Student: How does a binder grip a surface where greasy aromatic rings sit among glutamates and lysines that prefer water? That is the problem at this site on a YHS domain protein from unclassified Verrucomicrobiota.

The target: MLAHAGTKEYNLPANKVAIQGYDPVTYFTLNKAVPGNPSFKAQNEGVTYYFSSAETLATFQASPSQYVPTYGGWCATAMAKGEKVEIDPKNFKVTNGRLFLFFNAWYGDAKKTWLKDEAGQETKADANWKKISGE

The starting nanobody: EVQLVESGGGLVQAGGFLRLSCELRGSTLSYVGTAWFRQAPGKEREFVAGMGFSTYYEEFVKGRFTISRDNAKSTVYLQMSSLKPEDTAIYFCARAASGSSKPEPESFDYWGRGTQVTVSS

Backbone model:
């Protein structure tokens, strides 16, 4: 009888496509941000993901939780302060099996701030995301 | 209900210094960029300096102006030194729109009312 957490706090456009359509698997398998193709897509818990190939689609479907981004797809560095900030899909880091995404624009590269104290930033971001999302 | 409130403007002699303040009310400072713009009479607003995850300065102020922040006070500062008569303008504080990639006025959602800086020769 419990209400399930939805995606209302997630970084999603109206069509629910995550990571601005980038393939979630290639971050892990290739250490590379690769744009997905709408012809290769899957849904996981109300979120739509695009994939760059049938192979990465199949890899995701076998174990979706391994490849979803942290913090609903929001910038990890900003989440350490409890803030939702848009990301650049090409600005990422995979650490201990977790995909972190970061803002990058004229006023800074959030990944550089993250790397100065990744463990401390991750602890804060995890705590803040739990409060925001209820997860 | 985010508000930006500038202060610290005034009249100063060439070669002097001023420190402008921009207090963010209704929210805390964030990694979303905060910037100073200025507008001289008859000219368009121009970017001066900004910060978010790092700091950025327009070429005409490099080495003379320093932007900084005090997160506890939700305040961004512009320390201005070696001031010249051509620095005379109304200085505006602005907060960048989420996802903005360029430091142009259209990329900013919230603006202060401005503070006058006048540099006499």
């Amino acid at each position: 009888m419990l209400a399930h957490a939805g995606t209302k706090e997630y970084n999603l456009p109206a069509n629910k496509v995550a990571i601005q359509g980038y393939d979630p698997v290639t971050y892990f398998t290739l250490n590379k941000a690769v744009p997905g193709n709408p012809s290769f897509k899957a849904q996981n818990e109300g979120v739509t993901y695009y994939f760059s190939s049938a192979e990465t689609l199949a890899t995701f479907q076998a174990s979706p939780s391994q490849y979803v981004p942290t913090y609903g797809g929001w910038c990890a560095t900003a989440m350490a302060k409890g803030e939702k900030v848009e990301i650049d899909p090409k600005n990422f880091k995979v650490t201990n099996g977790r995909l972190f995404l970061f803002f990058n624009a004229w006023y800074g590269d959030a990944k550089k701030t993250w790397l100065k104290d990744e463990a401390g930033q991750e602890t804060k971001a995890d705590a803040n995301w739990k409060k925001i999302s209820g997860e | 209900e985010v508000q930006l409130v500038e202060s610290g403007g005034g009249l100063v002699q060439a070669g002097g210094f001023l420190r402008l303040s921009c207090e963010l009310r209704g929210s805390t400072l964030s990694y979303v960029g905060t910037a100073w713009f200025r507008q001289a009479p008859g000219k368009e607003r121009e970017f001066v300096a900004g910060m978010g995850f790092s700091t950025y300065y327009e070429e005409f102020v490099k080495g003379r102006f320093t932007i900084s922040r005090d997160n506890a006070k939700s305040t961004v500062y512009l320390q201005m030194s070696s001031l010249k008569p051509e620095d005379t303008a109304i200085y505006f504080c602005a907060r960048a729109a989420s996802g903005s990639s360029k430091p142009e006025p259209e990329s900013f959602d919230y603006w202060g009312r401005g503070t006058q800086v006048t540099v006499s020769s």

Tutor: It has to combine nonpolar packing with partners for any polar groups it buries. All structures and outcomes here are computed predictions, with no measurements behind them. Numbering runs sequentially along each chain, not by an antibody scheme, and every swap is in the binder.

Student: In the first trial, does p.Pro103Met in CDR3 strengthen or weaken the complex?

Tutor: It is predicted to weaken it. Neither the start nor this variant can be placed reliably on the target, so contacts offer no explanation. The start remains the running best.

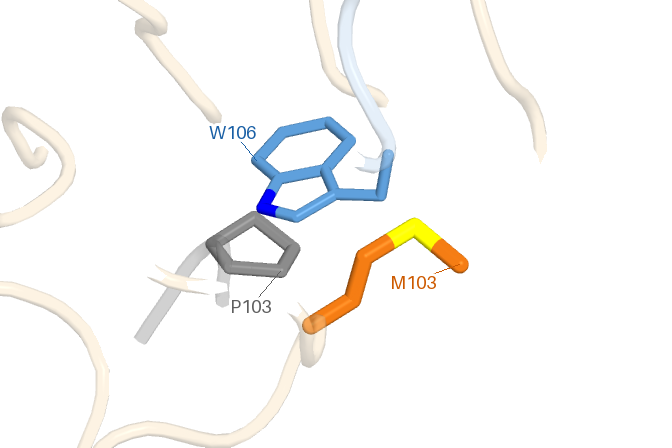
The p.Pro103Met swap with target Trp106, with the old side chain gray, the new one orange and the target blue. Only one of the repeated predictions is pictured each time, with dashes for its possible hydrogen bonds; the text counts only contacts that most of the models share.

Student: Would p.Ser30Gly + p.Gly33Ala in CDR1 mature affinity?

Tutor: Yes, predicted affinity improves, and this becomes the running best. A credible pose emerges, with binder Ala33 against target loop residues Trp106 and Tyr107, and binder Gly30 grazing target Glu83. The swaps come together, so neither takes the credit alone.

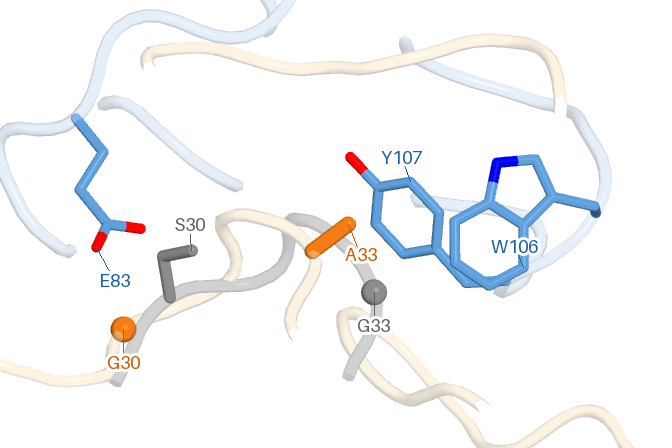
The p.Ser30Gly + p.Gly33Ala swaps with target Glu83, Trp106 and Tyr107.

Student: What would you expect from p.Gly50Ser + p.Ser54Lys in CDR2?

Tutor: Expect much weaker binding. In the running best, binder Gly50 brushes target Trp106, and binder Ser54 shares a backbone hydrogen bond with target Tyr107. The variant has no dependable pose. Added bulk may crowd that loop, but either swap could be responsible, and both are dropped.

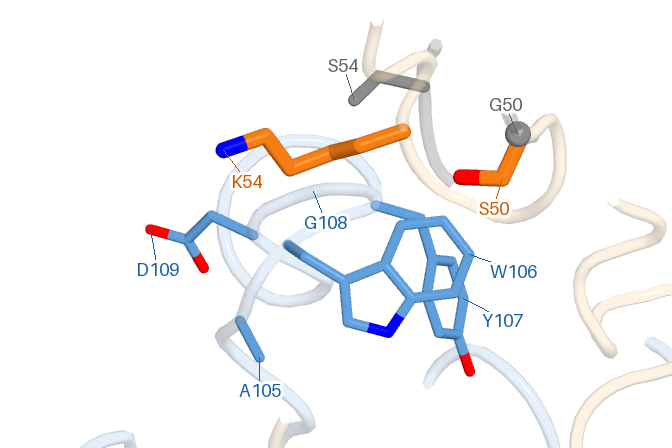
The p.Gly50Ser + p.Ser54Lys variant laid onto the earlier pose, with target Ala105 through Asp109.

Student: Does p.Ser98Gln in CDR3 enhance binding?

Tutor: No, modelled binding is about the same. Serine skims target Lys84, while the longer glutamine also reaches target Trp74 and Glu86, all too lightly to matter, it seems. The binder keeps Ser98.

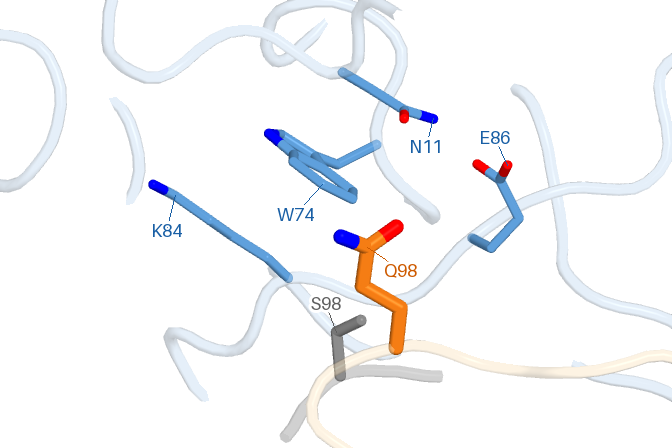
The p.Ser98Gln swap with target Asn11, Trp74, Lys84 and Glu86.

Student: Is p.Val32Lys + p.Ser101Ile enhancing, neutral or detrimental?

Tutor: Enhancing, by prediction, and both carry forward. In CDR1, Lys32 still rests against target Glu83 but lacks valine's backbone hydrogen bond to it. In CDR3, Ile101 trades serine's hydrogen bonding with target Glu86 for light contact with target Phe103, Ala105 and Trp106. Meanwhile binder Ser98 pairs backbones with that Glu86, and binder Ser100 packs against and hydrogen-bonds to that Trp106. This rearrangement may outweigh the losses.

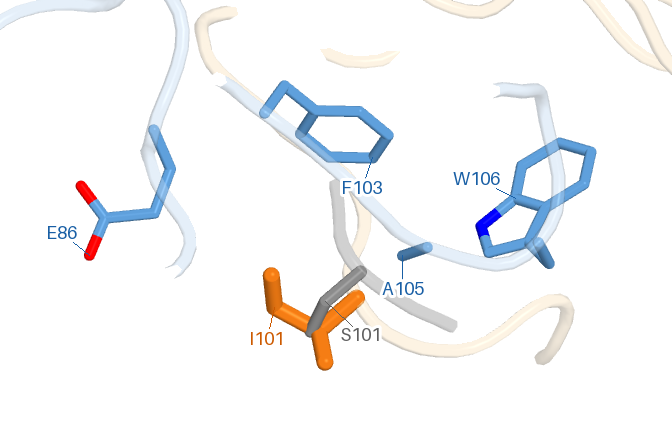
The p.Ser101Ile swap with target Glu86, Phe103, Ala105 and Trp106.

Student: Could p.Thr28Ile in CDR1 give a tighter hold?

Tutor: Yes, the computed hold is tighter, making this the running best. Threonine hardly reaches target Glu83, whereas isoleucine packs against it, plausibly along the glutamate's nonpolar stem. Binder Ser54 also gains a hydrogen bond to the backbone of target Tyr107.

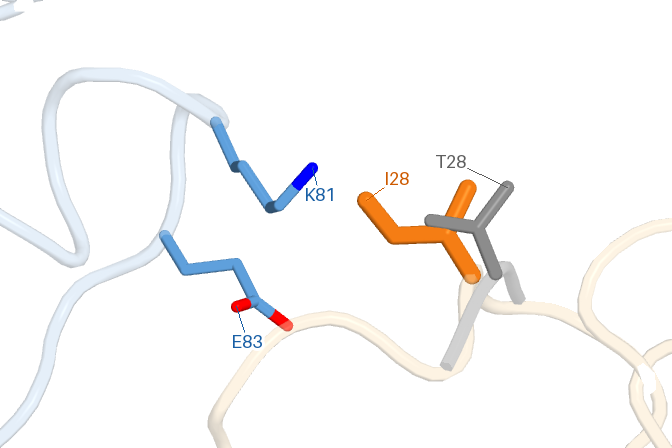
The p.Thr28Ile swap with target Lys81 and Glu83.

Student: Does p.Phe53Ala in CDR2 make the complex stronger or weaker?

Tutor: Far weaker in the prediction, so the binder keeps Phe53. It nestles among target Thr77, Val85, Phe103, Tyr107, Gly108 and Ala110, and pairs backbones with Tyr107. With alanine, no convincing pose remains. A methyl group presumably cannot fill the space that the ring occupies.

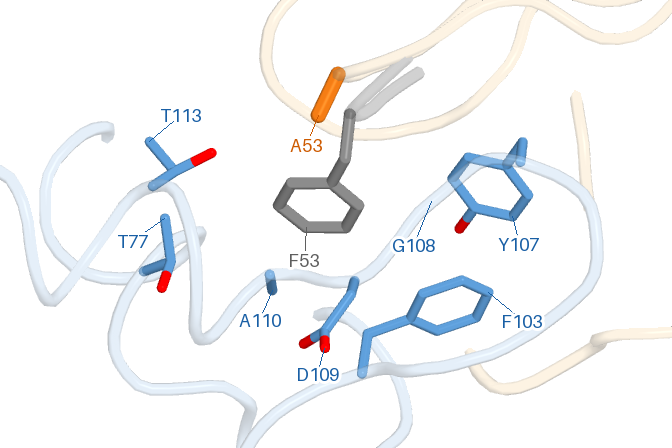
The p.Phe53Ala variant laid onto the earlier pose, with target residues including Thr77, Phe103, Tyr107 and Ala110.

Student: Would p.Gly30Ser + p.Ile101Ser count as affinity maturation?

Tutor: No, predicted affinity erodes sharply, and neither reversion is kept. Binder Gly30 only grazes target Lys81 and Glu83, and binder Ile101 only grazes target Phe103, Ala105 and Trp106, yet the serines leave the pose uncertain. Such faint contacts do not explain so large a loss.

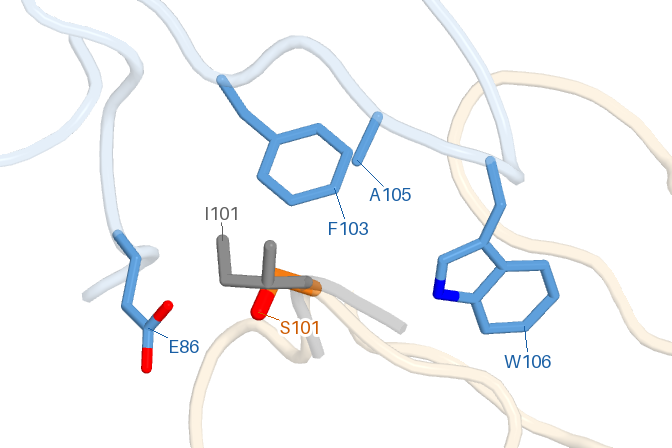
The p.Ile101Ser swap with target Glu86, Phe103, Ala105 and Trp106.

Student: What should I expect from the trial of p.Tyr31His + p.Ser100Gln?

Tutor: Expect much weaker binding, leaving the running best unchanged. In CDR1, Tyr31 lies against the target's helical Thr77 and Lys81, with a backbone hydrogen bond to target Glu83. In CDR3, Ser100 packs and hydrogen-bonds with target Trp106. The variant cannot be placed reliably, perhaps because histidine covers less of the helix or glutamine is too long.

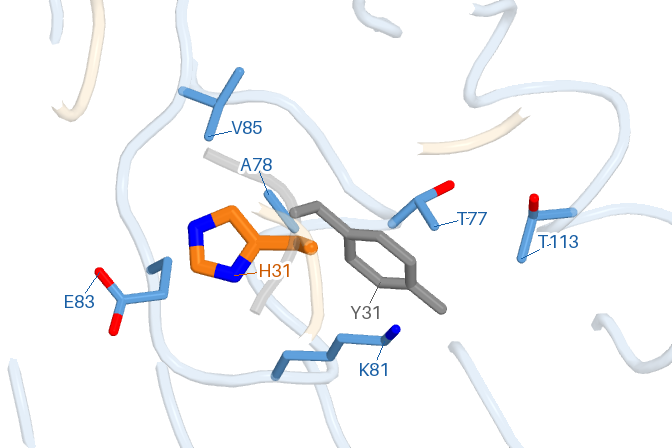
The p.Tyr31His swap with target residues including Thr77, Lys81, Glu83 and Thr113.

Student: Does the p.Ile28Pro variant enhance binding?

Tutor: No, it reduces predicted binding, so isoleucine stays. Packing against target Glu83 dwindles to a touch, much as with threonine. Proline may also constrain CDR1 unfavorably.

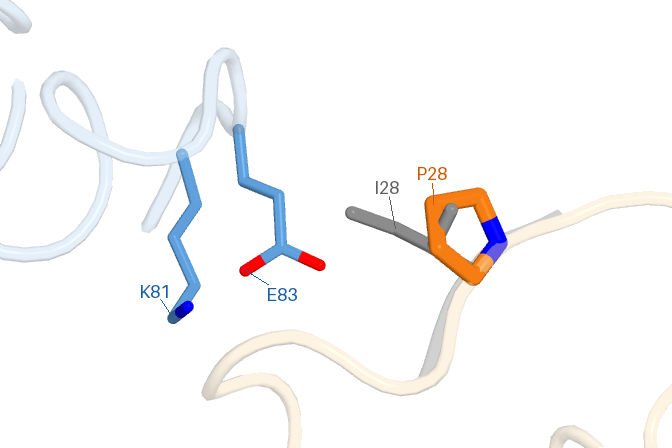
The p.Ile28Pro swap with target Lys81 and Glu83.

Student: How would you classify p.Ala33Leu + p.Tyr56Ile?

Tutor: Detrimental to computed affinity, and both are discarded. Binder Leu33 packs against target Trp106 and Tyr107, as alanine does. In CDR2, Ile56 meets both rings, where tyrosine meets only Trp106. Contacts appear elsewhere, including with target Lys81 and Val85, but binder Ser100 and Phe108 lose their packing on target Trp106, and Ser100 loses a hydrogen bond to it. Disturbing that tryptophan's surroundings may cost more than the additions repay.

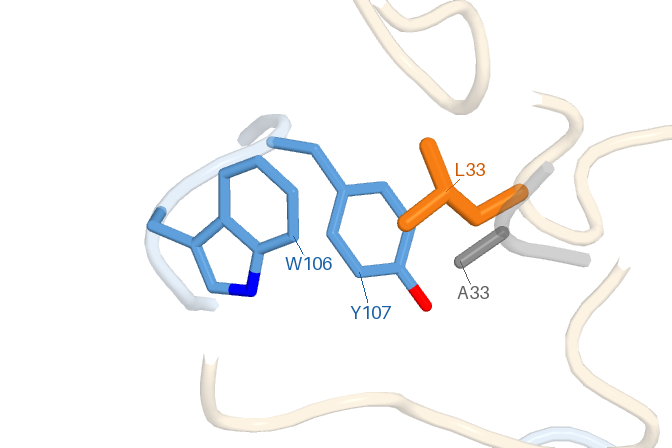
The p.Ala33Leu swap with target Trp106 and Tyr107.

Student: Could p.Ala33Gly tighten the hold?

Tutor: Yes, the modelled hold is far tighter, and this becomes the running best. Glycine only brushes target Trp106 and Tyr107, where alanine packs, but binder Ala35 now settles against that tryptophan. Binder Lys32 gains a backbone hydrogen bond to target Glu83 and packing on target Val85. In exchange, binder Ile28 and Lys32 stop packing on that glutamate, and binder Ser54 loses its added bond to target Tyr107. Removing the methyl may let the loop seat better, which suggests that the earlier paired gain owes more to binder Gly30, although the background differs.

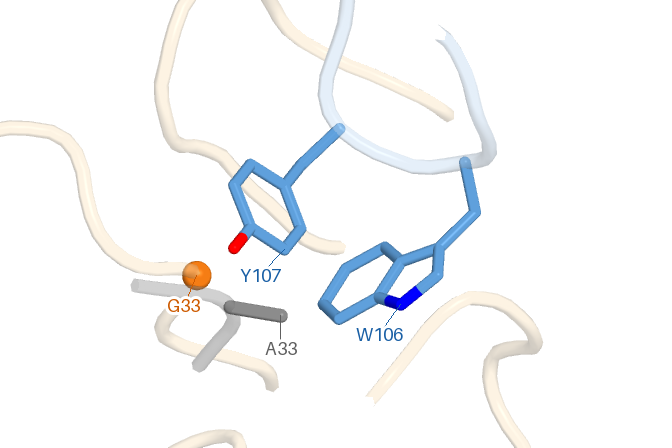
The p.Ala33Gly swap with target Trp106 and Tyr107.

Student: Does p.Leu29Tyr in CDR1 strengthen or weaken the complex?

Tutor: It greatly weakens the predicted complex, so leucine stays. Leucine scarcely touches target Glu83, yet tyrosine leaves no trustworthy pose. That contact explains little; perhaps leucine supports the shape of CDR1.

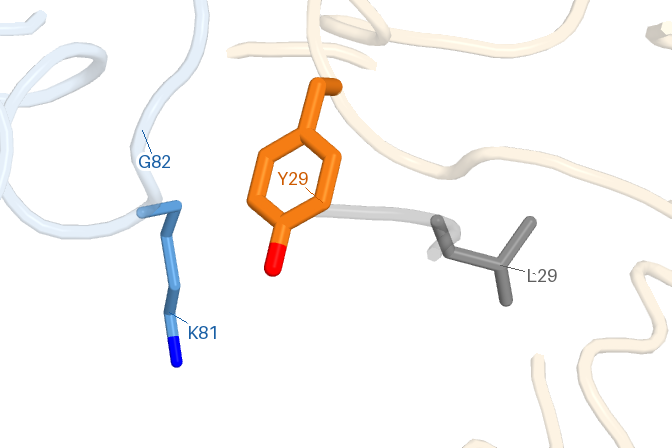
The p.Leu29Tyr variant laid onto the earlier pose, with target Lys81 and Gly82.

Student: Would p.Gly52Ala + p.Ser100Ala be affinity-maturing?

Tutor: No, computed affinity falls steeply, and neither is kept. In CDR2, Ala52 presses on target Tyr107, which glycine merely skims. Binder Ala100 replaces serine's side-chain hydrogen bond to target Trp106 with packing and backbone bonding to Trp106 and Tyr107. CDR1 shifts too, gaining packing on target Ala78 and Glu83 but losing it on Thr113 and Val85, along with binder Lys32's backbone bond. Crowding or the missing hydroxyl could be responsible.

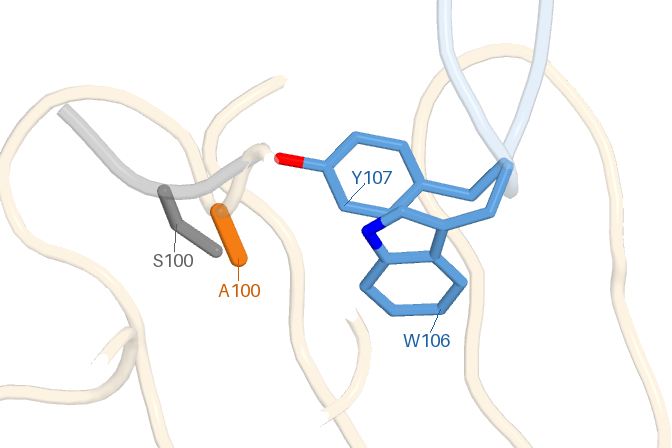
The p.Ser100Ala swap with target Trp106 and Tyr107.

Student: What would you expect with p.Ser98Gly + p.Ser100Ile?

Tutor: Expect far weaker binding, so both serines stay. Binder Ser98 packs against target Trp74 and Lys84 and hydrogen-bonds to the backbones of target Lys84 and Glu86, while binder Ser100 bonds to target Trp106. Neither replacement keeps a lasting contact. Binder Ile101 moves from target Glu86 to Trp106 and Tyr107, and binder Ala35 loses its packing on that tryptophan. The hydroxyls probably help position CDR3.

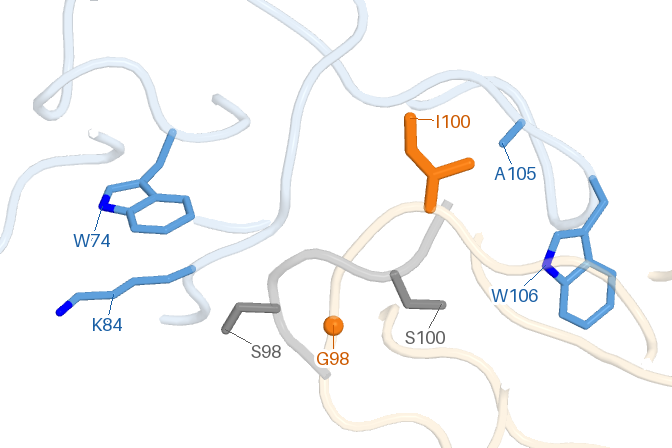
The p.Ser98Gly + p.Ser100Ile swaps with target Trp74, Lys84, Ala105 and Trp106.

Student: Does p.Ser54Asp enhance binding?

Tutor: No, predicted binding is essentially unaltered, and serine stays. Either residue pairs backbones with target Tyr107, an interaction that does not directly use the side chain.

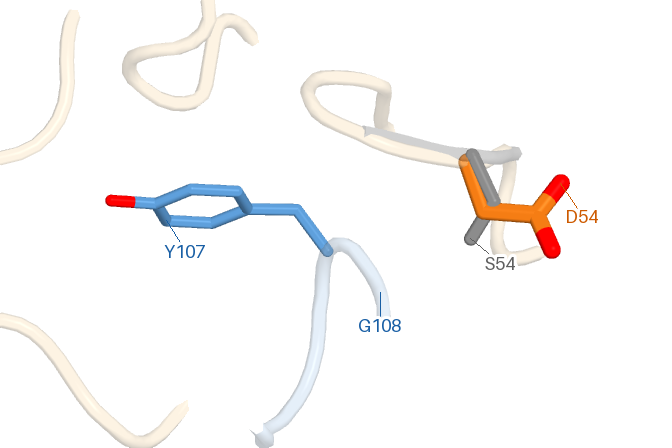
The p.Ser54Asp swap with target Tyr107 and Gly108.

Student: Which design is best overall?

Tutor: The one carrying p.Thr28Ile + p.Ser30Gly + p.Val32Lys + p.Ser101Ile, with position 33 back at glycine. It has a confidently modelled interface and is predicted to bind far better than the start.

Its sequence: EVQLVESGGGLVQAGGFLRLSCELRGSILGYKGTAWFRQAPGKEREFVAGMGFSTYYEEFVKGRFTISRDNAKSTVYLQMSSLKPEDTAIYFCARAASGSIKPEPESFDYWGRGTQVTVSS

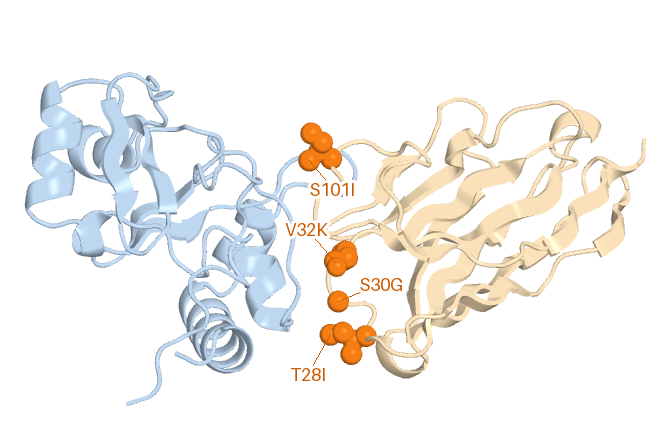
The whole final complex, with the target pale blue, the binder pale orange and side chains that differ from the start as orange spheres.

Student: So what does this target want from a binder?

Tutor: The predictions favor aromatic anchors: binder Phe53 against target Thr77, Phe103 and Tyr107, and probably binder Tyr31 against target Thr77, Lys81 and Thr113. Target Trp106 is surrounded by the binder's nonpolar Ala35, Phe47, Pro103 and Phe108, with a hydrogen bond from Ser100.

On the polar side, target Glu83 takes a salt bridge from binder Arg95 and backbone bonds from binder Tyr31 and Lys32. Binder Ser98 and Ser54 pair backbones with target Glu86 and Tyr107, respectively.

Within the binder, the predictions favor isoleucine at 28, leucine at 29 and glycine at 33. Paired swaps suggest, less firmly, keeping Gly30, Gly50, Gly52, Lys32, Ile101 and a small hydroxyl at 100. Avoid shrinking Phe53 to alanine, putting proline at 28 or methionine at 103, and adding bulk beside target Trp106 and Tyr107, where extra contact can accompany weaker predicted binding.